Student: The target is a NERD domain-containing protein from Phytoplasma.

Target sequence: MSSLKDKINLIKQNISNICHNVERFSLDFAFLIERGFRSILAVGLNNFFQTSEEFKNTYLFTEPLMNEGYADICIPIHHKKSLYIECKIWTNASIIIEAFYQLITYTSYRTNDDELAIILFRNKHLIKQLKKKTFNEYKEALVEARNDNVRKISNNINEWFSKQKRDKVIKNFNQKNNYEWEFEIINKKTEKQVKVSLFMRHCPVQNYSQCKDCKEMFELKKPKREVCLSCHDKKNKTIK

Starting binder sequence: NRRERVEELIRLFIKLQIRDGGEDFDDDQVERVAWGFVKFLALSFGLDDDEIKEFVKIFIRLFKEERRRYRRRRRRRRR

Predicted structure:
């Protein structure tokens, strides 16, 4: 016997788990942009509902069958309460408020009990330029760059929230970790506060591969290239 | 069963991708998405390497089928 709050928290936990698994394979998904990440989330949640006894009657809806104009996901939890999910590519912290107003526009403002989830995806290179790196040095650079990126973006988000709290735009802010925040934000049209869960996911694109000949890391500019330009050019210089 | 559910999720994902503009993916993009998505499912379903390769081929076939179906619907709407 689960409360409505417990059901929503389980769904949010599953959103976090699905997004973590997406991050593990983000290189394969990098060109998909936000619609690709949204689709993986929708499929993952569908599978969770179908394999969980508590959620066997739970459905999700994606544009356009249910809500023309919706870009993302609606999960009805109770006849008067839904969870709305908006996925965006991270550009800067102002995207948070843009995603909020987009959701408010699409939900038609019918209930005050609806909850929002905003999922931001960063799909940028972690390492912009790799110089003289072995495979092991590259791996270490990736870990360091990821950790630095996580800290920088989390700090930017926290600074943005500090401003919004001073300006009384948000209330009840709680940072759960470097990837997740909860807060309430004012719907300007209804003047009511709406509960929001924010997820920041780091889905980096990296385009470096190990040369089969010299074993050094090189920038992969074509998807099927197996050797670096230097090694490729050596083979071609012996030609007629 | 496990294989039927994997295929069901592949079909759902492909339908969403085509609807959202994946119709314009080139063959390399379709292959990359197939590998990425099947590896993602392998975490939940315990697929081994041979199963992954098999479902990648299934994904690519199903993607091409859905793309053709979508293109026929667009032509009928324009008529």
């Amino acid at each position: 016997m689960s409360s409505l709050k417990d059901k929503i928290n389980l769904i949010k936990q599953n959103i976090s788990n699905i997004c973590h698994n997406v991050e593990r394979f983000s290189l394969d998904f990098a060109f998909l942009i936000e619609r690709g990440f949204r689709s993986i989330l929708a499929v993952g949640l569908n599978n969770f509902f179908q394999t969980s006894e508590e959620f066997k009657n739970t459905y999700l809806f994606t544009e356009p069958l249910m809500n023309e104009g919706y870009a993302d996901i609606c999960i009805p939890i109770h006849h008067k309460k839904s969870l709305y999910i908006e996925c965006k590519i991270w550009t800067n912290a102002s995207i948070i408020i843009e995603a909020f107003y987009q959701l408010i526009t699409y939900t038609s403002y019918r209930t005050n009990d609806d909850e929002l989830a905003i999922i931001l995806f960063r799909n940028k290179h972690l390492i912009k330029q790799l110089k003289k790196k072995t495979f092991n040095e590259y791996k270490e650079a990736l870990v360091e760059a990821r950790n630095d990126n996580v800290r920088k973006i989390s700090n930017n988000i926290n600074e943005w929230f500090s401003k919004q709290k001073r300006d009384k735009v948000i209330k009840n802010f709680n940072q759960k970790n470097n990837y997740e925040w909860e807060f309430e934000i004012i719907n300007k049209k209804t003047e009511k506060q709406v509960k929001v869960s924010l997820f920041m996911r780091h889905c980096p694109v990296q385009n470096y591969s190990q040369c089969k000949d010299c074993k050094e890391m090189f920038e992969l500019k074509k998807p099927k290239r197996e050797v670096c330009l230097s090694c490729h050019d050596k083979k071609n210089k012996t030609i007629k | 069963n496990r294989r039927e559910r994997v295929e069901e999720l592949i079909r759902l994902f492909i339908k969403l991708q085509i609807r959202d503009g994946g119709e314009d993916f080139d063959d390399d993009q379709v292959e990359r998405v197939a590998w990425g998505f099947v590896k993602f499912l392998a975490l939940s379903f315990g697929l081994d390497d041979d199963e992954i390769k098999e479902f990648v081929k299934i994904f690519i076939r199903l993607f091409k089928e859905e793309r053709r179906r979508y293109r026929r619907r667009r032509r009928r709407r324009r008529r």

All structures and binding effects here are computed predictions, not experimental findings.

In the first trial, would you keep Q17V+F45N or drop it?

Tutor: Keep it; predicted binding improves, making this the running best. In the binder's first helix, Val17 gives up glutamine's hydrogen bond to target Ser39. In its second helix, Asn45 hydrogen-bonds to target Asn47, where phenylalanine only packed, and binder Ser44 gains a bond there too. Polar partners may suit that amide, but neither mutation is tested alone.

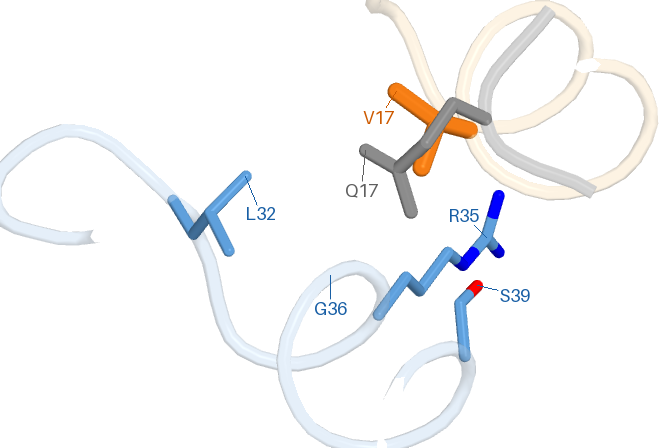
Q17V near target Arg35 and Ser39, with the old side chain gray, the new one orange and target residues blue. Only one of the repeated predictions is pictured each time, with dashes for its possible hydrogen bonds; the discussion ignores those that don't recur across predictions.

Student: With Q29R+F40Y, would the binder hold on more firmly?

Tutor: No, far less firmly in the model, which finds no reliable placement for it. In the running best, binder Gln29 rests on target Phe31, and binder Phe40 sits against target Ile18, Asn21, Ile40 and Gly44. Tyrosine's hydroxyl may fit that largely nonpolar patch poorly, though Q29R could also be responsible.

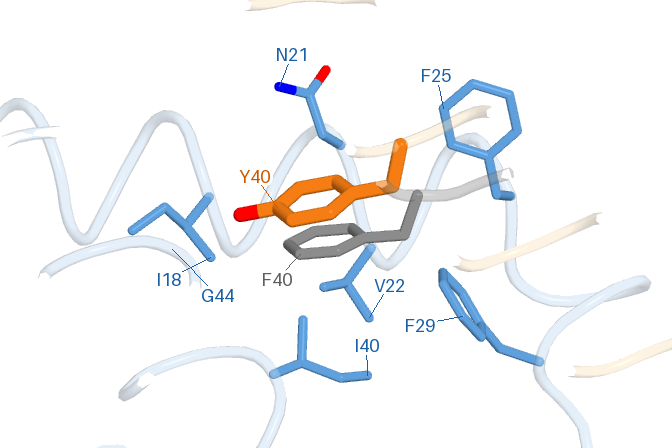
F40Y with target Ile18, Asn21, Phe25 and Ile40.

Student: What is the expected effect of R32V+G36I?

Tutor: It is expected to diminish binding greatly, and the bound arrangement becomes uncertain. Binder Arg32 packs against target Phe31 and Pro223 and hydrogen-bonds to Asn207, which valine's side chain cannot do. Binder Gly36 skims target Phe25, Asp28 and Phe29, so isoleucine may lack room. Either change could hurt.

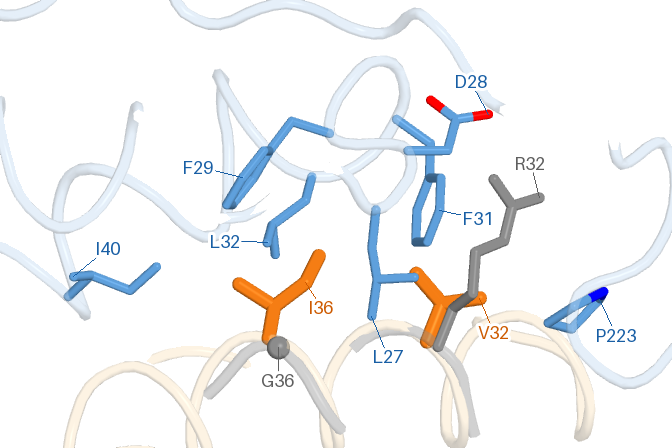
R32V+G36I with target Asp28, Phe29, Phe31 and Pro223.

Student: Does R32Y+F40N reduce affinity?

Tutor: Yes, predicted affinity falls sharply. The binder loses both Arg32 beside target Phe31 and the Phe40 ring beside target Ile18 and Ile40. Small, polar asparagine is probably a poor substitute for that ring, but the model is too unsure to show new contacts.

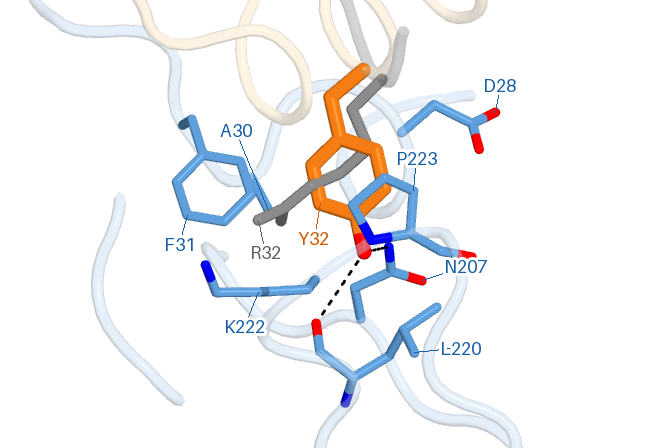
R32Y with target Phe31, Asn207 and Pro223.

Student: True or false: F40I costs some binding.

Tutor: False; predicted binding is retained, though without a gain the running best stays. Binder Ile40 still meets target Asn21, but trades Ile18, Ile40 and Gly44 on the target for Val22, Phe25 and Phe29. Apparently a hydrophobic side chain can serve here without being aromatic.

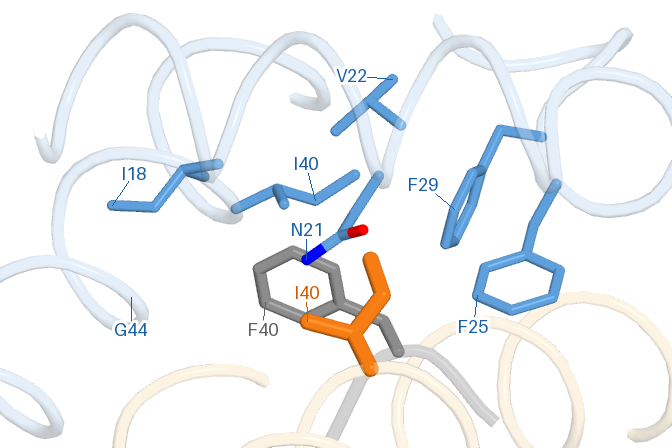
F40I with target Ile18, Asn21, Val22, Phe25 and Phe29.

Student: Would you keep E31Q or drop it?

Tutor: Either way; computed binding hardly shifts, and it is not carried forward. Binder Glu31 leans on target Pro223, while glutamine finds no lasting partner, suggesting that this contact and charge matter little.

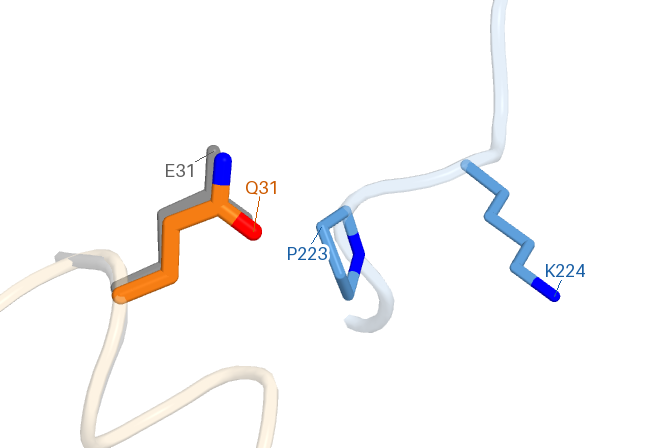
E31Q with target Pro223 and Lys224.

Student: Would Q29R+V33T give a firmer hold?

Tutor: No, the predicted hold is much weaker. Binder Arg29 stays against target Phe31 and adds a hydrogen bond to its backbone, and binder Asp28 gains contact with target Lys224. However, binder Val33 brushes target Asp28, Phe29, Phe31 and Leu32, whereas threonine grazes only Leu32. The binder's loop residue Phe25 also loses target Leu32. Lost nonpolar packing may outweigh the new bond.

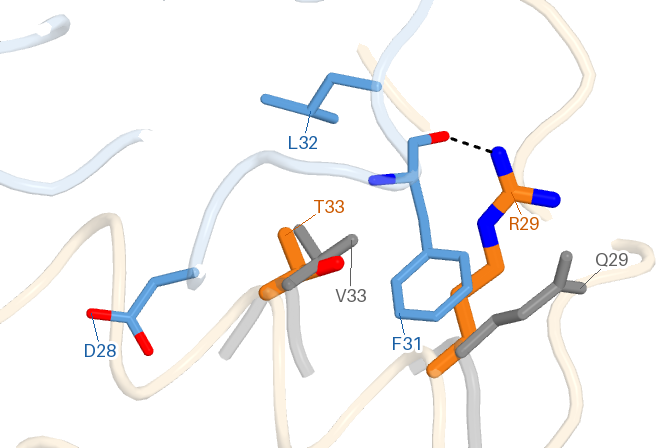
Q29R+V33T with target Asp28, Phe31 and Leu32.

Student: What should I expect from F40D?

Tutor: A large loss of predicted binding, with no dependable bound structure. Aspartate replaces the ring that covers target Ile18 and Ile40. Burying a charge among nonpolar groups is costly, which would explain why isoleucine is tolerated here and aspartate is not.

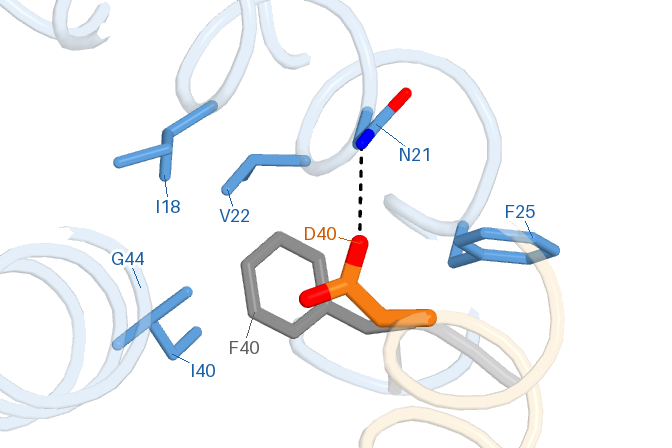
F40D with target Ile18, Val22, Phe25 and Ile40.

Student: Does R5A+L9F lower affinity?

Tutor: Yes, modelled affinity decreases. In the first helix, binder Arg5 lies against target Gln50 and Thr51, and alanine loses both. Binder Phe9 keeps leucine's contacts with target Val43 and Asn47 and adds Asn46 and Gln50. Losing arginine or placing a ring among amides could each explain the decline.

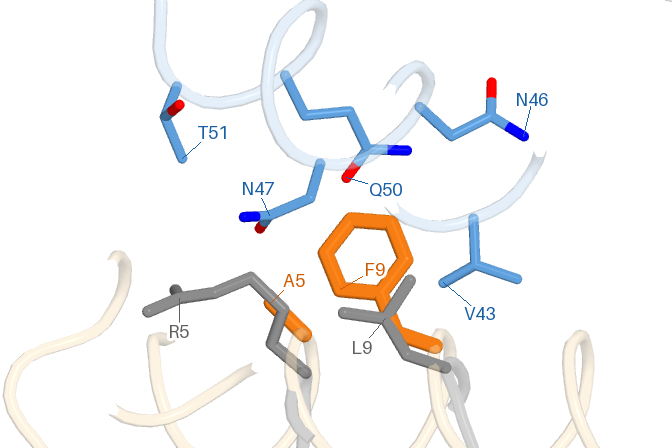
R5A+L9F with target Val43, Asn47, Gln50 and Thr51.

Student: True or false: R32Y+V33Y sacrifices binding.

Tutor: True; much of the predicted binding is lost, and no trustworthy pose emerges. The pair removes binder Arg32, with its hydrogen bond to target Asn207, and introduces bulky rings near target Phe31, where compact binder Val33 sits. Crowding is plausible but unconfirmed.

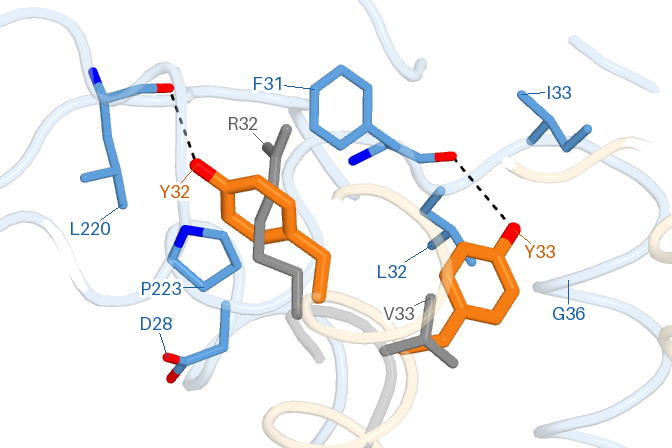
R32Y+V33Y with target Asp28, Phe31, Leu32 and Pro223.

Student: Is L12Y+D28N one to keep or drop?

Tutor: Either way; predicted binding is about level, so the running best stands. Binder Tyr12 preserves leucine's packing against target Val43 and reaches Asn46. Binder Asp28 only grazes target Lys222 and Pro223, and asparagine just the latter, so little seems at stake there.

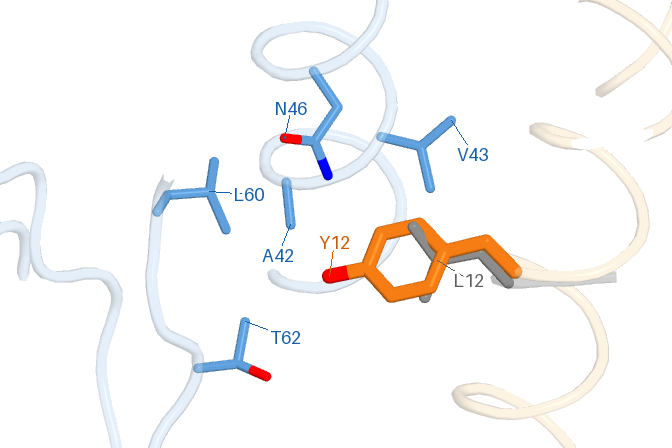
L12Y with target Val43, Asn46 and Thr62.

Student: Would the binder grip more firmly with L9K+N45A?

Tutor: No, less firmly, the model predicts. Binder Lys9 retains target Val43 and Asn47 and adds hydrogen bonds to Asn47 and Gln50. But alanine removes binder Asn45's bond to target Asn47, and binder Arg5 loses target Gln50 and Thr51. Those losses may exceed the gains.

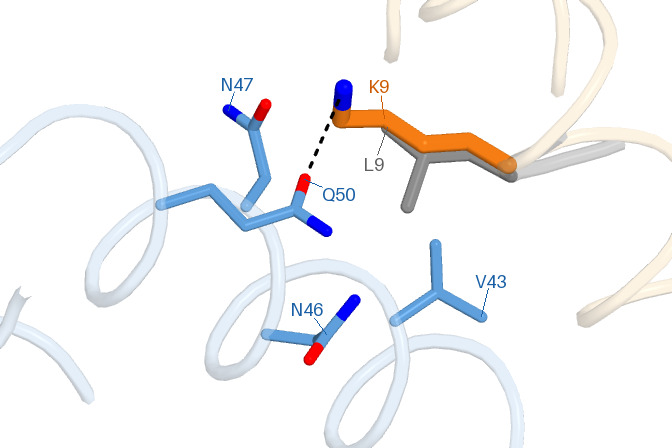
L9K with target Val43, Asn46, Asn47 and Gln50.

Student: In short, what is the expected effect of L9N?

Tutor: It is expected to enhance binding, and joins Q17V+F45N in the running best. Like leucine, binder Asn9 packs against target Val43 and Asn47, but it also hydrogen-bonds to Asn46, Asn47 and Gln50. Binder Glu8 gains a bond to target Gln50, and binder Leu41 settles against target Asn47. A short amide both donates and accepts hydrogen bonds, which probably suits this amide-rich stretch of helix.

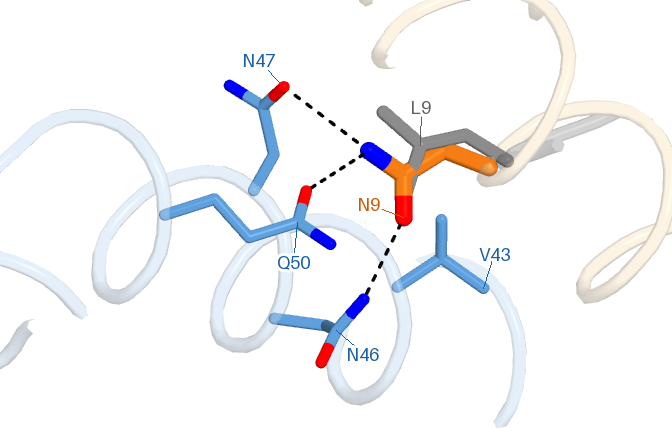
L9N with target Val43, Asn46, Asn47 and Gln50.

Student: Does D20S+F40I reduce affinity?

Tutor: No, predicted affinity increases, and both enter the running best. Binder Asp20 forms salt bridges with target Arg35 and Arg38 but lies near the like-charged Glu63; serine simply rests against Arg35. Binder Ile40 again meets target Asn21, Val22, Phe25 and Phe29. Since F40I alone is about neutral, relief of repulsion may help, but that trial lacks Asn9, so the credit is unsettled.

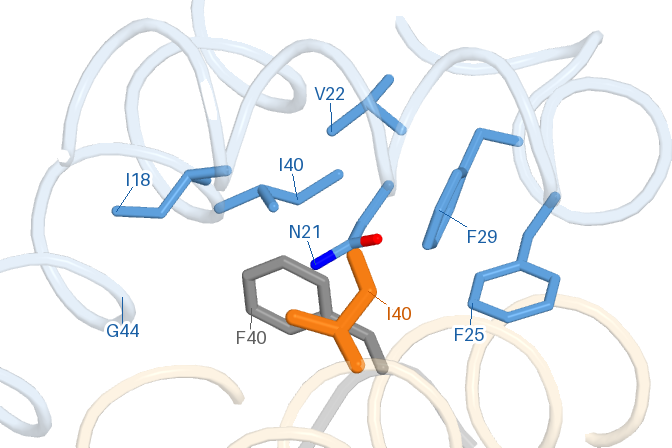
F40I with target Asn21, Val22, Phe25 and Phe29.

Student: True or false: V33Q costs binding.

Tutor: True, and the computed loss is large. Binder Val33 now packs against target Phe29 and Phe31, while glutamine merely brushes target Asp28 and Phe29. Binder Phe25 also loses target Phe31 and Leu32. New contacts from binder Ser20 to target Arg35 and binder Arg32 to target Ala30 do not compensate. This aromatic surface seems to prefer a compact, nonpolar partner.

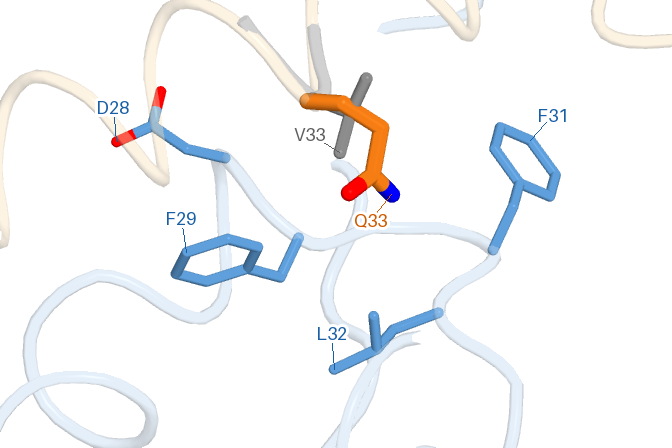
V33Q with target Asp28, Phe29, Phe31 and Leu32.

Student: Would you keep or drop R19S+L43V?

Tutor: Either way; modelled binding barely moves, and the running best is unchanged. Neither arginine nor serine at binder position 19 has a consistent target partner. Binder Val43 loses leucine's contact with target Asn21 but keeps Phe25, which may be enough.

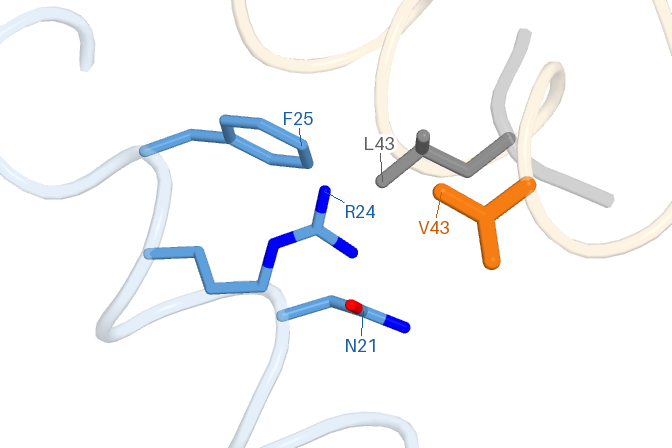
L43V with target Asn21, Arg24 and Phe25.

Student: Would A42G+K53E make the hold firmer?

Tutor: No, it is predicted to be about as firm as before, so neither is adopted. Binder positions 42, in the second helix, and 53, in the third, make no sustained target contact before or after. Binder Ser44 loses its hydrogen bond to target Asn47 at no evident cost.

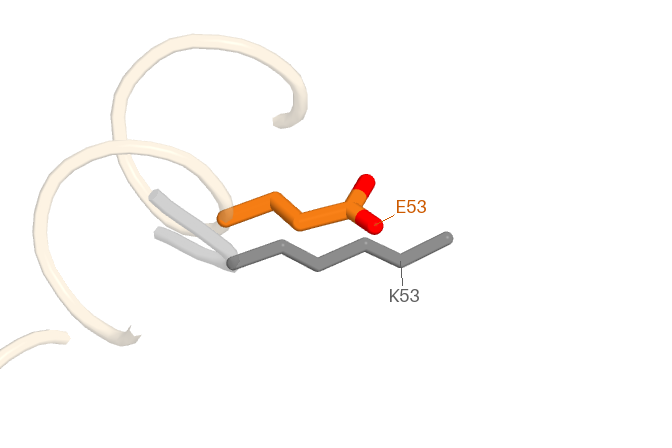
K53E, with no target residue close enough to be drawn.

Student: What effect is expected from L16V?

Tutor: It is expected to diminish binding, so leucine stays. Binder Leu16 touches target Ser39 and Thr62; valine keeps Ser39 but exchanges Thr62 for Pro64 and Leu65. These contacts do not clearly explain the loss, though valine's lower helix propensity might contribute.

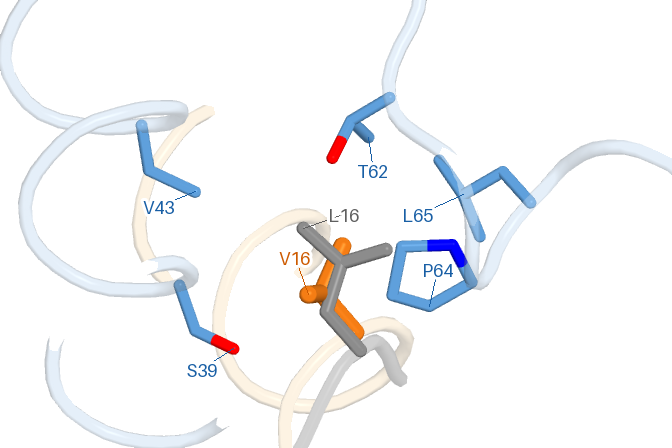
L16V with target Ser39, Thr62, Pro64 and Leu65.

Student: Which design is best overall?

Tutor: The one carrying L9N+Q17V+D20S+F40I+F45N. It is predicted to bind far better than the starting design, with a confidently modelled interface.

Final sequence: NRRERVEENIRLFIKLVIRSGGEDFDDDQVERVAWGFVKILALSNGLDDDEIKEFVKIFIRLFKEERRRYRRRRRRRRR

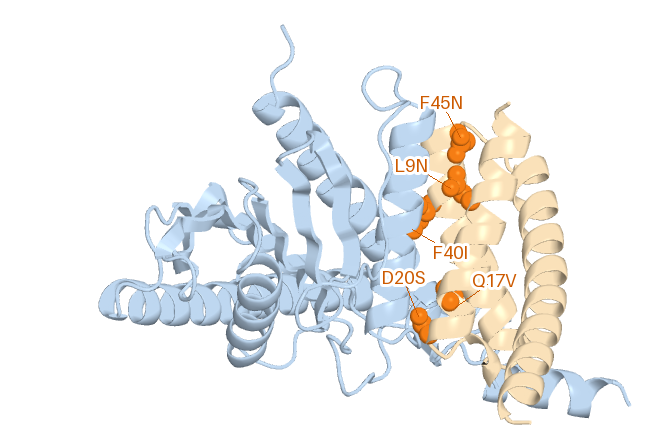
The final complex, with the target pale blue, the binder pale orange and side chains that differ from the start as orange spheres.

Student: What does this target want from a binder?

Tutor: The predictions favor short polar partners for target Asn46, Asn47 and Gln50. Binder Asn9 is the clearest case, supported by Glu8 and Asn45, with Arg5 packing alongside. Nearby, hydrophobic binder Leu12, Phe13 and Phe37 cover target Val43. Leucine is preferred over valine at binder position 16, and neutral Ser20 suffices beside target Arg35.

They also favor nonpolar packing on target Phe25, Phe29 and Phe31: isoleucine or phenylalanine at binder position 40, compact valine at 33, and the binder's own Phe25. Binder Arg32 and Gly36 are safest retained, although they are changed only in pairs.

The predictions argue against aspartate at binder position 40 and glutamine at 33 and, less certainly, against other polar replacements at either site. Extra hydrogen bonds appear to help most when the surrounding packing survives.